User: The target is a putative tRNA-binding protein from Spiroplasma, and the binder is a two-helix miniprotein of 64 residues.
Target sequence: MKFFVNYVKQFDTLVINWTNSIVNQTKTIDNITLLYNNEQIIGANIVNPDIDKSKTYYLEDVHLSAYAIETLKPYFDLKENEAQFIIAKVVECSPIEGTHLSLCKVFDGQNELQIVCGAKNVRQELLTVLATVGSFMPNGMQINPGKLKGHDSFGMLCSGKELNIGHIFDNQGIIEIEANDALIGKRIWEVI
Starting binder sequence: MSKQEKEAFEANMQRLYQLYESLQAQLDKADPNSKKAKKLKEIIEKLKDFIAEQLKKFEEAEKQ

Co-folded model of the target and the binder:
């Protein structure tokens, strides 16, 4: 499964959700507020979490994910957090005639995925960051399969700004990673 | 604002409202004279200011 996990340092709260449904009920137990859509637990907020608060955390952090799984175990069987934002290679890239879009084949380390991309810097052999289907974006949206100009798209190629890491990647367009192919399939957060 | 931008804003605001409710629930349980209660009050005030700033930015974007 994929779930959102983020430590909001300024509010000393770990924010967790695995469904983007409307929250219409809550229940607070100790330092945990369970978030419900009707009878279904869809997330939790953990105030003053027992984590290293001096550390800078990125999205889908492996330690925060493990903490969430263990802490929420009495309330929901949260499974291992599958990779969401991974290093991927543009193996093919062609303009879609009459548009500003490109039709790309993107290798994620296991499969070649069709991705439609509007970034000016997308090109063959580029290592970049793929938001996989089901990923939870910093802005609160979830990545779904889409169709642009009649072409299916199974993810999104990300800018540094979209991932709140523009201070690390300031490319005009999608992230450009200067590395070898050994990094393909790794979470971007593990290499920055 | 585009439809996608409005949806992202609304999703983000729901997270902030739930964050506020979660912090308020902790403050309600805390000893009012404790260091914990003082810290929670400070955090809640910062969050209220942050929510107000986000709402103001949204209103300005809607005028365009």
């Amino acid at each position: 499964m994929k779930f959102f996990v983020n430590y909001v340092k300024q509010f000393d709260t770990l924010v967790i959700n695995w469904t983007n449904s409307i929250v219409n009920q809550t229940k607070t137990i100790d330092n945990i507020t369970l978030l419900y859509n009707n009878e279904q637990i869809i997330g939790a907020n953990i105030v003053n979490p027992d984590i290293d608060k001096s550390k800078t955390y990125y999205l889908e952090d492996v330690h925060l994910s493990a903490y969430a799984i263990e802490t929420l175990k009495p309330y929901f069987d949260l499974k291992e957090n599958e990779a969401q934002f991974i290093i991927a290679k543009v193996v093919e890239c062609s303009p879609i005639e009459g548009t500003h879009l490109s039709l790309c084949k993107v290798f994620d380390g296991q499969n070649e995925l069709q991705i439609v991309c509007g970034a000016k810097n997308v090109r063959q052999e580029l290592l970049t960051v793929l938001a996989t289907v089901g990923s939870f974006m910093p802005n609160g949206m979830q990545i779904n399969p889409g169709k642009l100009k009649g072409h299916d798209s199974f993810g999104m190629l990300c800018s540094g700004k979209e991932l709140n890491i523009g201070h690390i990647f300031d490319n005009q367009g999608i992230i450009e990673i200067e590395a070898n192919d050994a990094l393909i399939g790794k979470r971007i957060w593990e290499v920055i | 604002m585009s439809k996608q931008e409005k949806e992202a804003f609304e999703a983000n605001m729901q997270r902030l409202y739930q964050l506020y409710e979660s912090l308020q629930a902790q403050l309600d349980k805390a000893d009012p004279n404790s260091k914990k209660a003082k810290k929670l009050k400070e955090i809640i005030e910062k969050l209220k200011d942050f929510i107000a700033e986000q709402l103001k930015k949204f209103e300005e974007a809607e005028k365009q």
Every structure and binding outcome we discuss comes from computational prediction; none has been measured in a lab. I only have budget for variants that improve binding. Does tryptophan in place of Glu7 qualify?

Advisor: It doesn't; predicted binding goes down. Glu7 is on the binder's first helix, where it rests against the target's Met141. Trp7 keeps that contact and adds Gly140, so the contacts alone don't explain the drop. The starting design remains the best design so far.

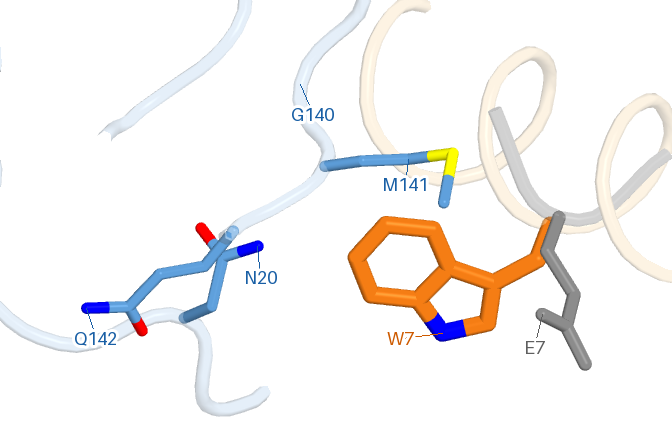
Close-up of tryptophan in place of the binder's Glu7, near the target's Gly140 and Met141, with the old side chain in gray, the new one in orange and the target's residues in blue. These views use one predicted model apiece and draw its polar contacts as dashes; only those that persist from model to model count as bonds in the text.

User: We are trying to decide which designs to keep. Should the variant with isoleucine in place of Arg15, isoleucine in place of Gln18 and alanine in place of Leu47 bind the target worse than the best design so far?

Advisor: Yes, far worse, by prediction. In the starting design, Arg15 lies against the target's Phe4 and hydrogen-bonds to its Asn17. Gln18 touches Val23 and makes a hydrogen bond to Asn45 through its own backbone. Leu47, on the second helix, sits against Phe11. With all three mutations the model can't place the binder reliably, so there are no new contacts to interpret. The trial can't say which mutation does the harm, and the starting design stays in place.

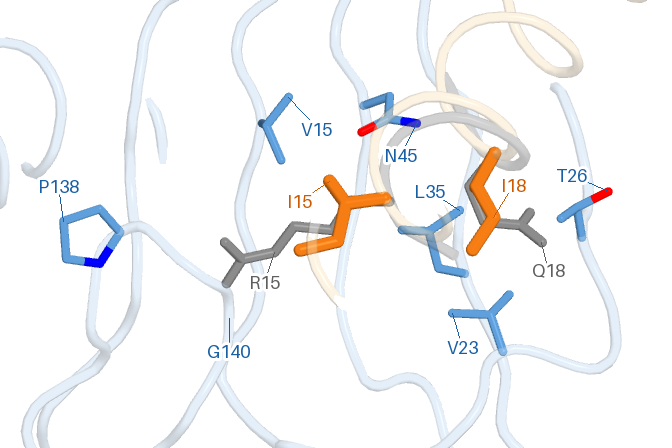
Close-up of isoleucine in place of the binder's Arg15 and Gln18, near the target's Val15, Val23, Leu35 and Asn45.

User: Should I prioritize methionine in place of Arg15, alanine in place of Leu23 and phenylalanine in place of Leu40 when choosing which binders to make?

Advisor: No, deprioritize the set; predicted binding falls. Met15 keeps Phe4 and gains the target's Val15, but gives up the hydrogen bond to Asn17. Ala23 no longer reaches Val47, which Leu23 touches in the starting design, while Phe40 now covers Val47 from the second helix. The binder's Gln14 also gains hydrogen bonds to the backbone of Ser21 and Val23, while Ala8, Ala11 and Ser22 each lose a contact. The shorter side chain at 23 may be part of the problem, but three mutations arrive together and none can be singled out. The starting design is still the one to beat.

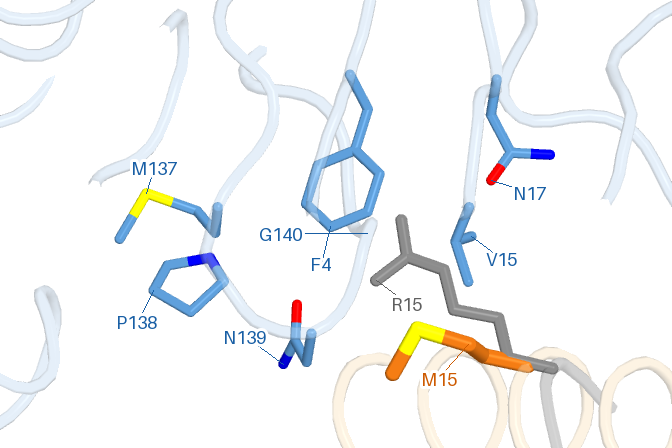
Close-up of methionine in place of the binder's Arg15, near the target's Phe4, Val15 and Asn17.

User: I only have budget for variants that improve binding. Does glutamate in place of Arg15 qualify?

Advisor: It doesn't; binding is predicted to go down. Arg15 contacts Phe4 and hydrogen-bonds to Asn17. Glu15 loses both and lies against the target's Val15 instead. A likely reason is that a negatively charged side chain gains little from a greasy valine. The starting design is kept.

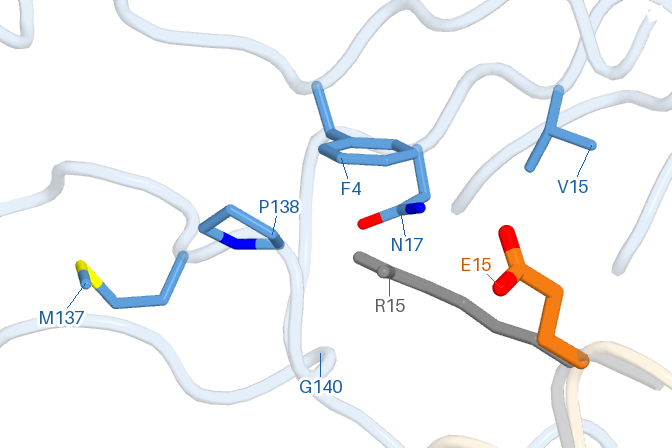
Close-up of glutamate in place of the binder's Arg15, near the target's Phe4, Val15 and Asn17.

User: For the keep list, should the variant with lysine in place of Glu21 bind worse than the best design so far?

Advisor: Yes, worse, according to the predictions. Glu21, midway along the first helix, touches the target's Thr26 and hydrogen-bonds to it. Lys21 has no lasting contact with the target at all. The swap reverses the charge as well as removing the hydrogen bond, and either could contribute. The starting design carries on unchanged.

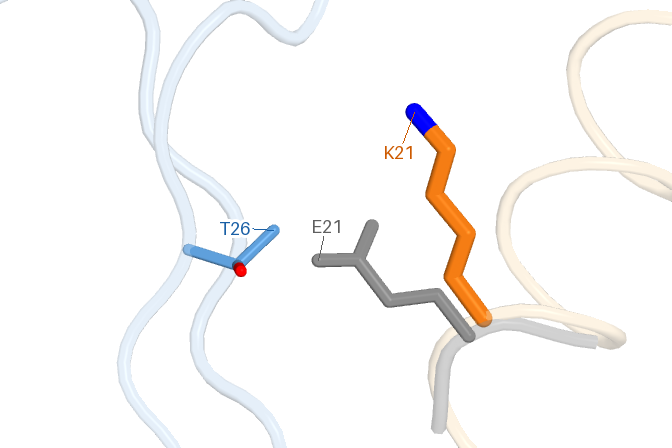
Close-up of lysine in place of the binder's Glu21, near the target's Thr26.

User: Should I prioritize phenylalanine in place of Lys46 when choosing which binders to make?

Advisor: No, deprioritize it; predicted binding falls. Lys46 is on the second helix and only grazes the target's Phe11. Phe46 makes fuller contact with Phe11 and adds Gln10, yet the design still ranks lower. The contacts don't account for that, which is a useful warning: more touching is not always better binding. The best design so far is still the starting one.

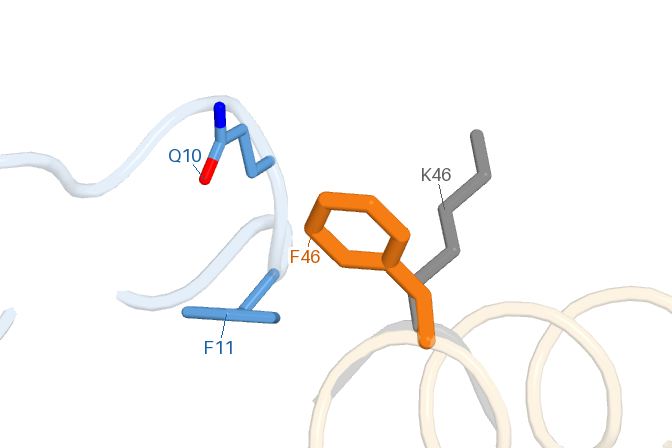
Close-up of phenylalanine in place of the binder's Lys46, near the target's Gln10 and Phe11.

User: I only have budget for variants that improve binding. Does isoleucine in place of Glu7 qualify?

Advisor: It doesn't; predicted binding is flat. Ile7 meets Met141 just as Glu7 does, and nothing else at the interface changes. A greasy side chain might be expected to suit methionine better than a charged one, but no benefit shows here. The starting design holds its place.

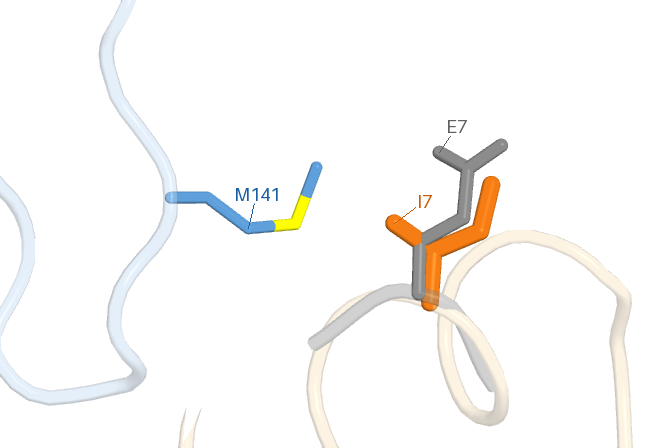
Close-up of isoleucine in place of the binder's Glu7, near the target's Met141.

User: Should the variant with isoleucine in place of Arg15, as a single mutation, bind worse than the best design so far?

Advisor: No, it should bind better, the model suggests. Ile15 keeps the contact with Phe4 and adds the target's Val15, at the cost of Arg15's hydrogen bond to Asn17. The probable reason is that an uncharged, greasy side chain suits these two hydrophobic residues. Nearby, the side chain of Gln14 gains hydrogen bonds to the backbone of Ser21 and Val23. Ala8 loses its contacts with Asn139 and Met141, and Ala11 trades Gly140 for Met141.

This also clarifies the earlier triple variant. Isoleucine at 15 is not harmful alone, so suspicion shifts to the mutations at 18 and 47, or to the combination. The Ile15 design becomes the best design so far.

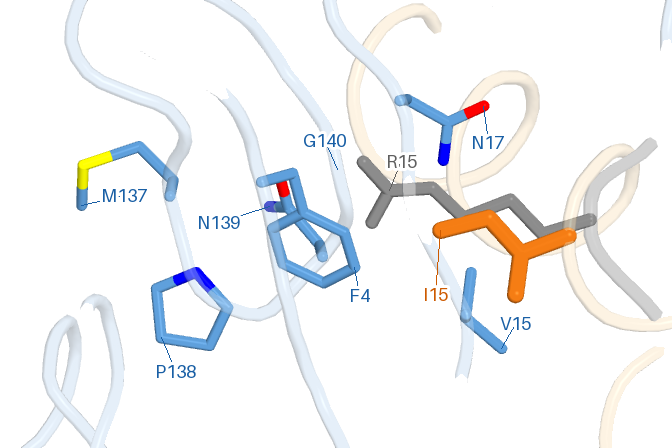
Close-up of isoleucine in place of the binder's Arg15, near the target's Phe4, Val15 and Asn17.

User: Building on Ile15, should I prioritize leucine in place of Ile43?

Advisor: No particular reason; predicted binding is unchanged. Residue 43 sits on the second helix against the target's Phe11, and Leu43 makes the same contact. The two side chains are equally greasy and the same size, which probably explains the tie. Leu19 picks up a contact with Val8, without visible benefit. Ile43 stays.

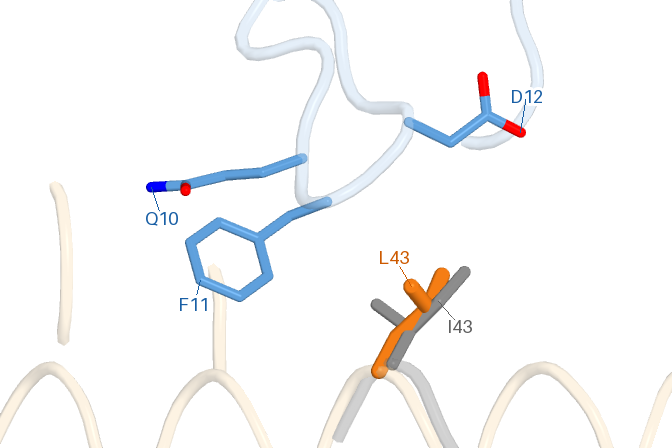
Close-up of leucine in place of the binder's Ile43, near the target's Phe11.

User: I only have budget for variants that improve binding. Does the combination of glutamate in place of Lys3, threonine in place of Gln18 and methionine in place of Leu19 qualify?

Advisor: It qualifies; predicted binding goes up. Residue 3 has no steady contact with the target before or after. Thr18 keeps Gln18's contacts with Val23 and Leu35 and its backbone hydrogen bond to Asn45, then adds a side-chain hydrogen bond to Asn45. Leu19 touches Thr13 and Val15; Met19 keeps both and reaches Val8 and Phe11 too. The wider greasy contact at 19 is a plausible contributor, but the trial doesn't separate the three mutations.

There are side effects. Ser22 gains a hydrogen bond to Thr33 but packs less against Asn45, and Lys39 loses a salt bridge with the target's Asp12. All three mutations are carried forward alongside Ile15.

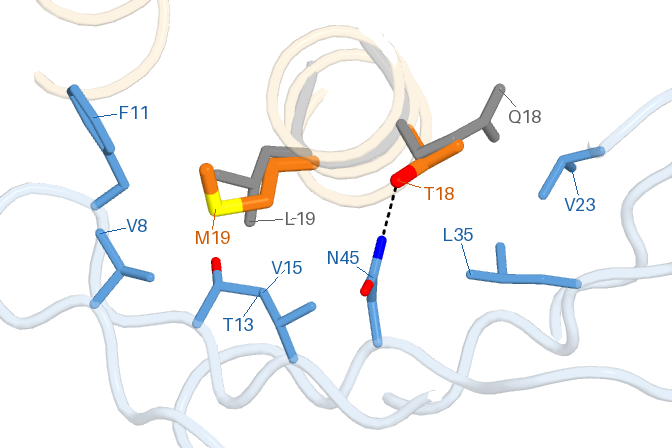
Close-up of threonine in place of the binder's Gln18 and methionine in place of its Leu19, near the target's Val8, Phe11, Thr13, Val15 and Asn45.

User: Should the variant with valine in place of Ala11 bind worse than this new best design so far?

Advisor: No, about the same, by prediction. Ala11 touches only Met141, while Val11 also reaches Asn20 and Gly140. In exchange, Asn12 loses a backbone-to-backbone hydrogen bond with Asn139, and Ile15 loses Phe4. The gains and losses may roughly cancel. Ala11 stays.

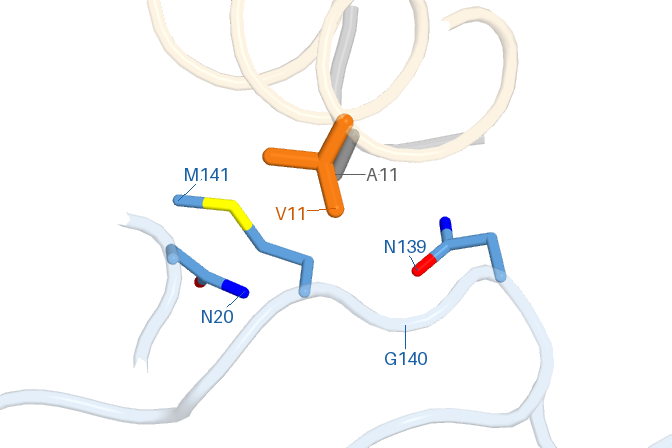
Close-up of valine in place of the binder's Ala11, near the target's Asn20, Gly140 and Met141.

User: Should I prioritize methionine in place of Ala8?

Advisor: No particular reason; the prediction shows no change in binding. Ala8, near the start of the first helix, barely reaches Asn139 and Met141. Met8 rests firmly against both, but the longer side chain brings no predicted gain, and the contacts don't say why. The best design so far keeps Ala8.

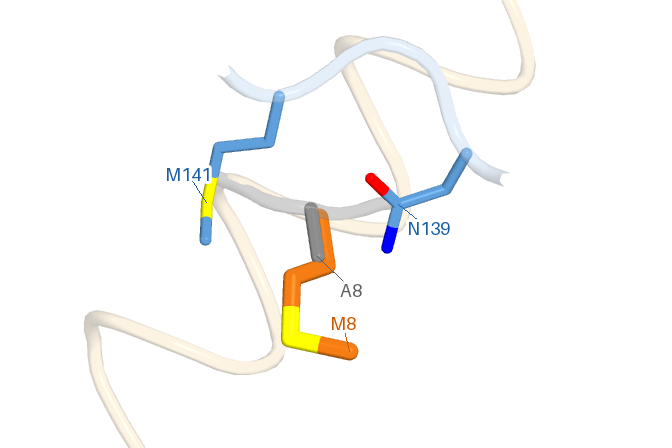
Close-up of methionine in place of the binder's Ala8, near the target's Asn139 and Met141.

User: I only have budget for variants that improve binding. Does serine in place of Thr18 qualify?

Advisor: It doesn't; predicted binding is flat. Ser18 keeps Leu35 and the backbone hydrogen bond to Asn45, but loses Val23 and the side-chain hydrogen bond. Those two extra contacts therefore seem to matter little by themselves. Thr18 remains.

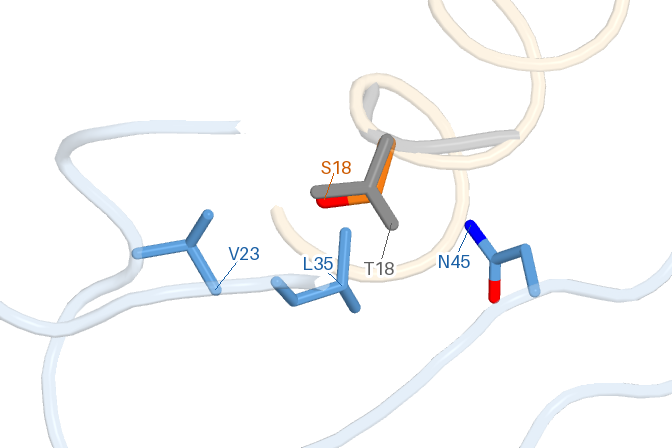
Close-up of serine in place of the binder's Thr18, near the target's Val23, Leu35 and Asn45.

User: Should the variant with tyrosine in place of Ile15, aspartate in place of Met19 and methionine in place of Leu47 bind worse than the best design so far?

Advisor: Yes, far worse, the predictions indicate. Before the change, Ile15 covers Phe4 and Val15, Met19 covers Val8, Phe11, Thr13 and Val15, and Leu47 covers Phe11. Afterwards the model finds no dependable placement for the binder, so no new contacts can be read. A charged aspartate where Met19 meets mostly greasy residues is a reasonable suspect, though the three mutations can't be separated. None is kept.

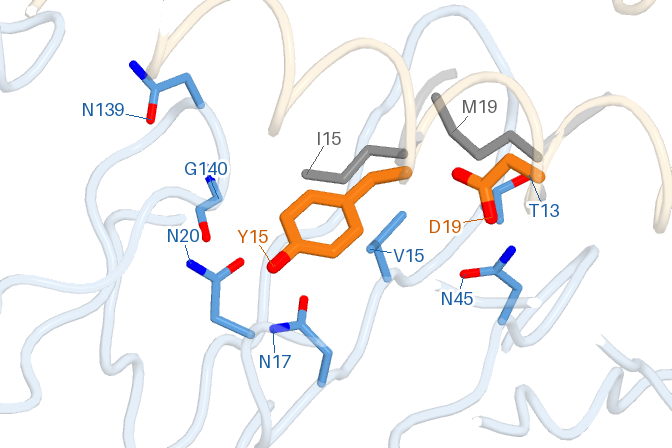
Close-up of tyrosine in place of the binder's Ile15 and aspartate in place of its Met19, laid onto the earlier design's pose, near the target's Thr13, Val15 and Asn17.

User: Should I prioritize glutamine in place of Ala11?

Advisor: No particular reason; binding is predicted to stay level. Gln11 touches Asn20, Gly140 and Met141, the same set that Val11 reaches. Asn12 loses both its hydrogen bond and its packing with Asn139, and Ile15 again loses Phe4. As with valine, new contacts at 11 come with losses next door. Ala11 is retained.

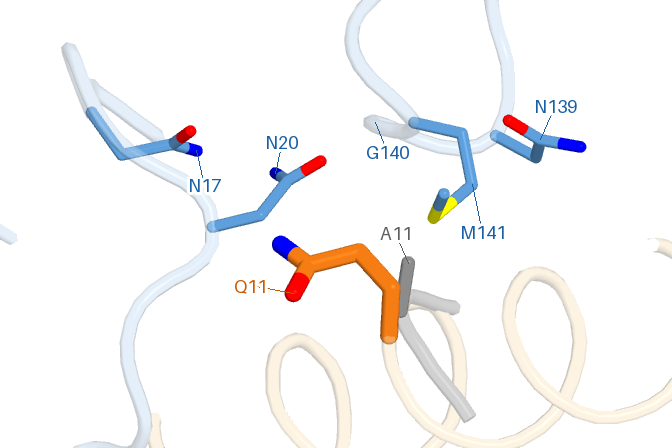
Close-up of glutamine in place of the binder's Ala11, near the target's Asn20, Asn139, Gly140 and Met141.

User: I only have budget for variants that improve binding. Does leucine in place of Ile15 qualify?

Advisor: It doesn't; predicted binding is flat. Leu15 keeps Phe4 but exchanges the target's Val15 for Asn139. Both side chains are greasy and alike in size, which probably explains why they rank together. Ile15 stays.

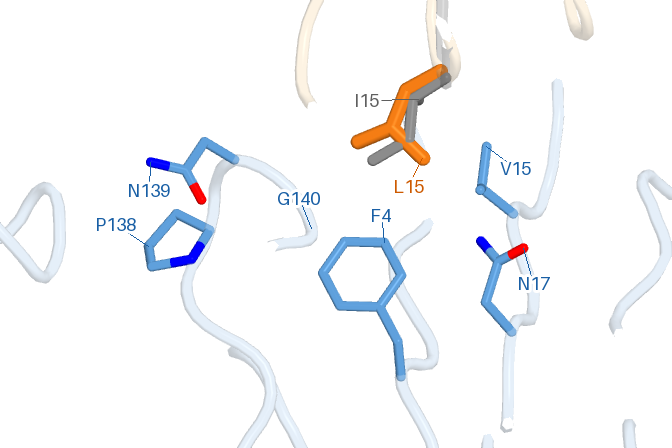
Close-up of leucine in place of the binder's Ile15, near the target's Phe4, Val15 and Asn139.

User: Should the variant with valine in place of Ala11, serine in place of Glu21 and methionine in place of Phe50 bind worse than the best design so far?

Advisor: No, about the same, by prediction. Val11 again adds Asn20 and Gly140, while Asn12 loses its backbone hydrogen bond with Asn139. Ser21 hardly meets Thr26, which Glu21 both touches and hydrogen-bonds. Met50, on the second helix, keeps Phe50's contact with Phe11. Small effects could be offsetting one another, so this doesn't prove each mutation neutral. The best design so far is unchanged.

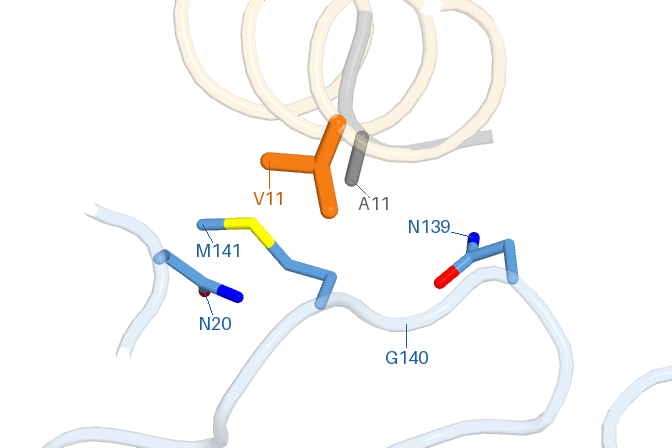
Close-up of valine in place of the binder's Ala11, near the target's Asn20, Asn139, Gly140 and Met141.

User: Which design finishes on top, and what does this target want from a binder?

Advisor: The top-ranked design carries isoleucine in place of Arg15, glutamate in place of Lys3, threonine in place of Gln18 and methionine in place of Leu19. It is predicted to bind better than the starting design.
Final binder sequence: MSEQEKEAFEANMQILYTMYESLQAQLDKADPNSKKAKKLKEIIEKLKDFIAEQLKKFEEAEKQ

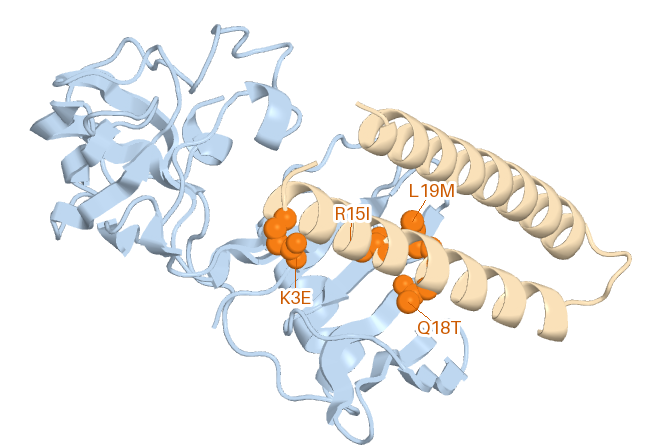
The whole final complex, with the target in pale blue, the binder in pale orange and the side chains that differ from the start as orange spheres.

User: What should I carry into a new design?

Advisor: The predictions favor a first helix that does most of the work. At 15, use a medium-sized greasy side chain: isoleucine beats arginine, leucine matches isoleucine, and glutamate does worse than arginine. At 19, methionine spans Val8, Phe11, Thr13 and Val15; its own share of the gain is unproven, and aspartate appears only in a failed combination. At 18, threonine and serine rank alike.

Around these, polar side chains hold the edge. Gln14 bonds to the backbone of Ser21 and Val23, Ser22 to Thr33 and Asn45, and Gln26 and Lys29 to the backbone of Asp30. Glu21 pairs with Thr26; avoid lysine there, although serine is tolerated within one combination. Leu23 covers Val47, and its loss is suspect but not isolated.

On the second helix, residues 43, 47 and 50 give Phe11 a greasy surface. Isoleucine and leucine are interchangeable at 43. Changes at 47 appear only in the two combinations that fail badly, so leucine is the cautious choice.

Finally, don't chase contact for its own sake. Larger side chains at 8 and 11 bring no predicted gain, and tryptophan at 7 or phenylalanine at 46 is predicted to weaken binding despite touching more of the target.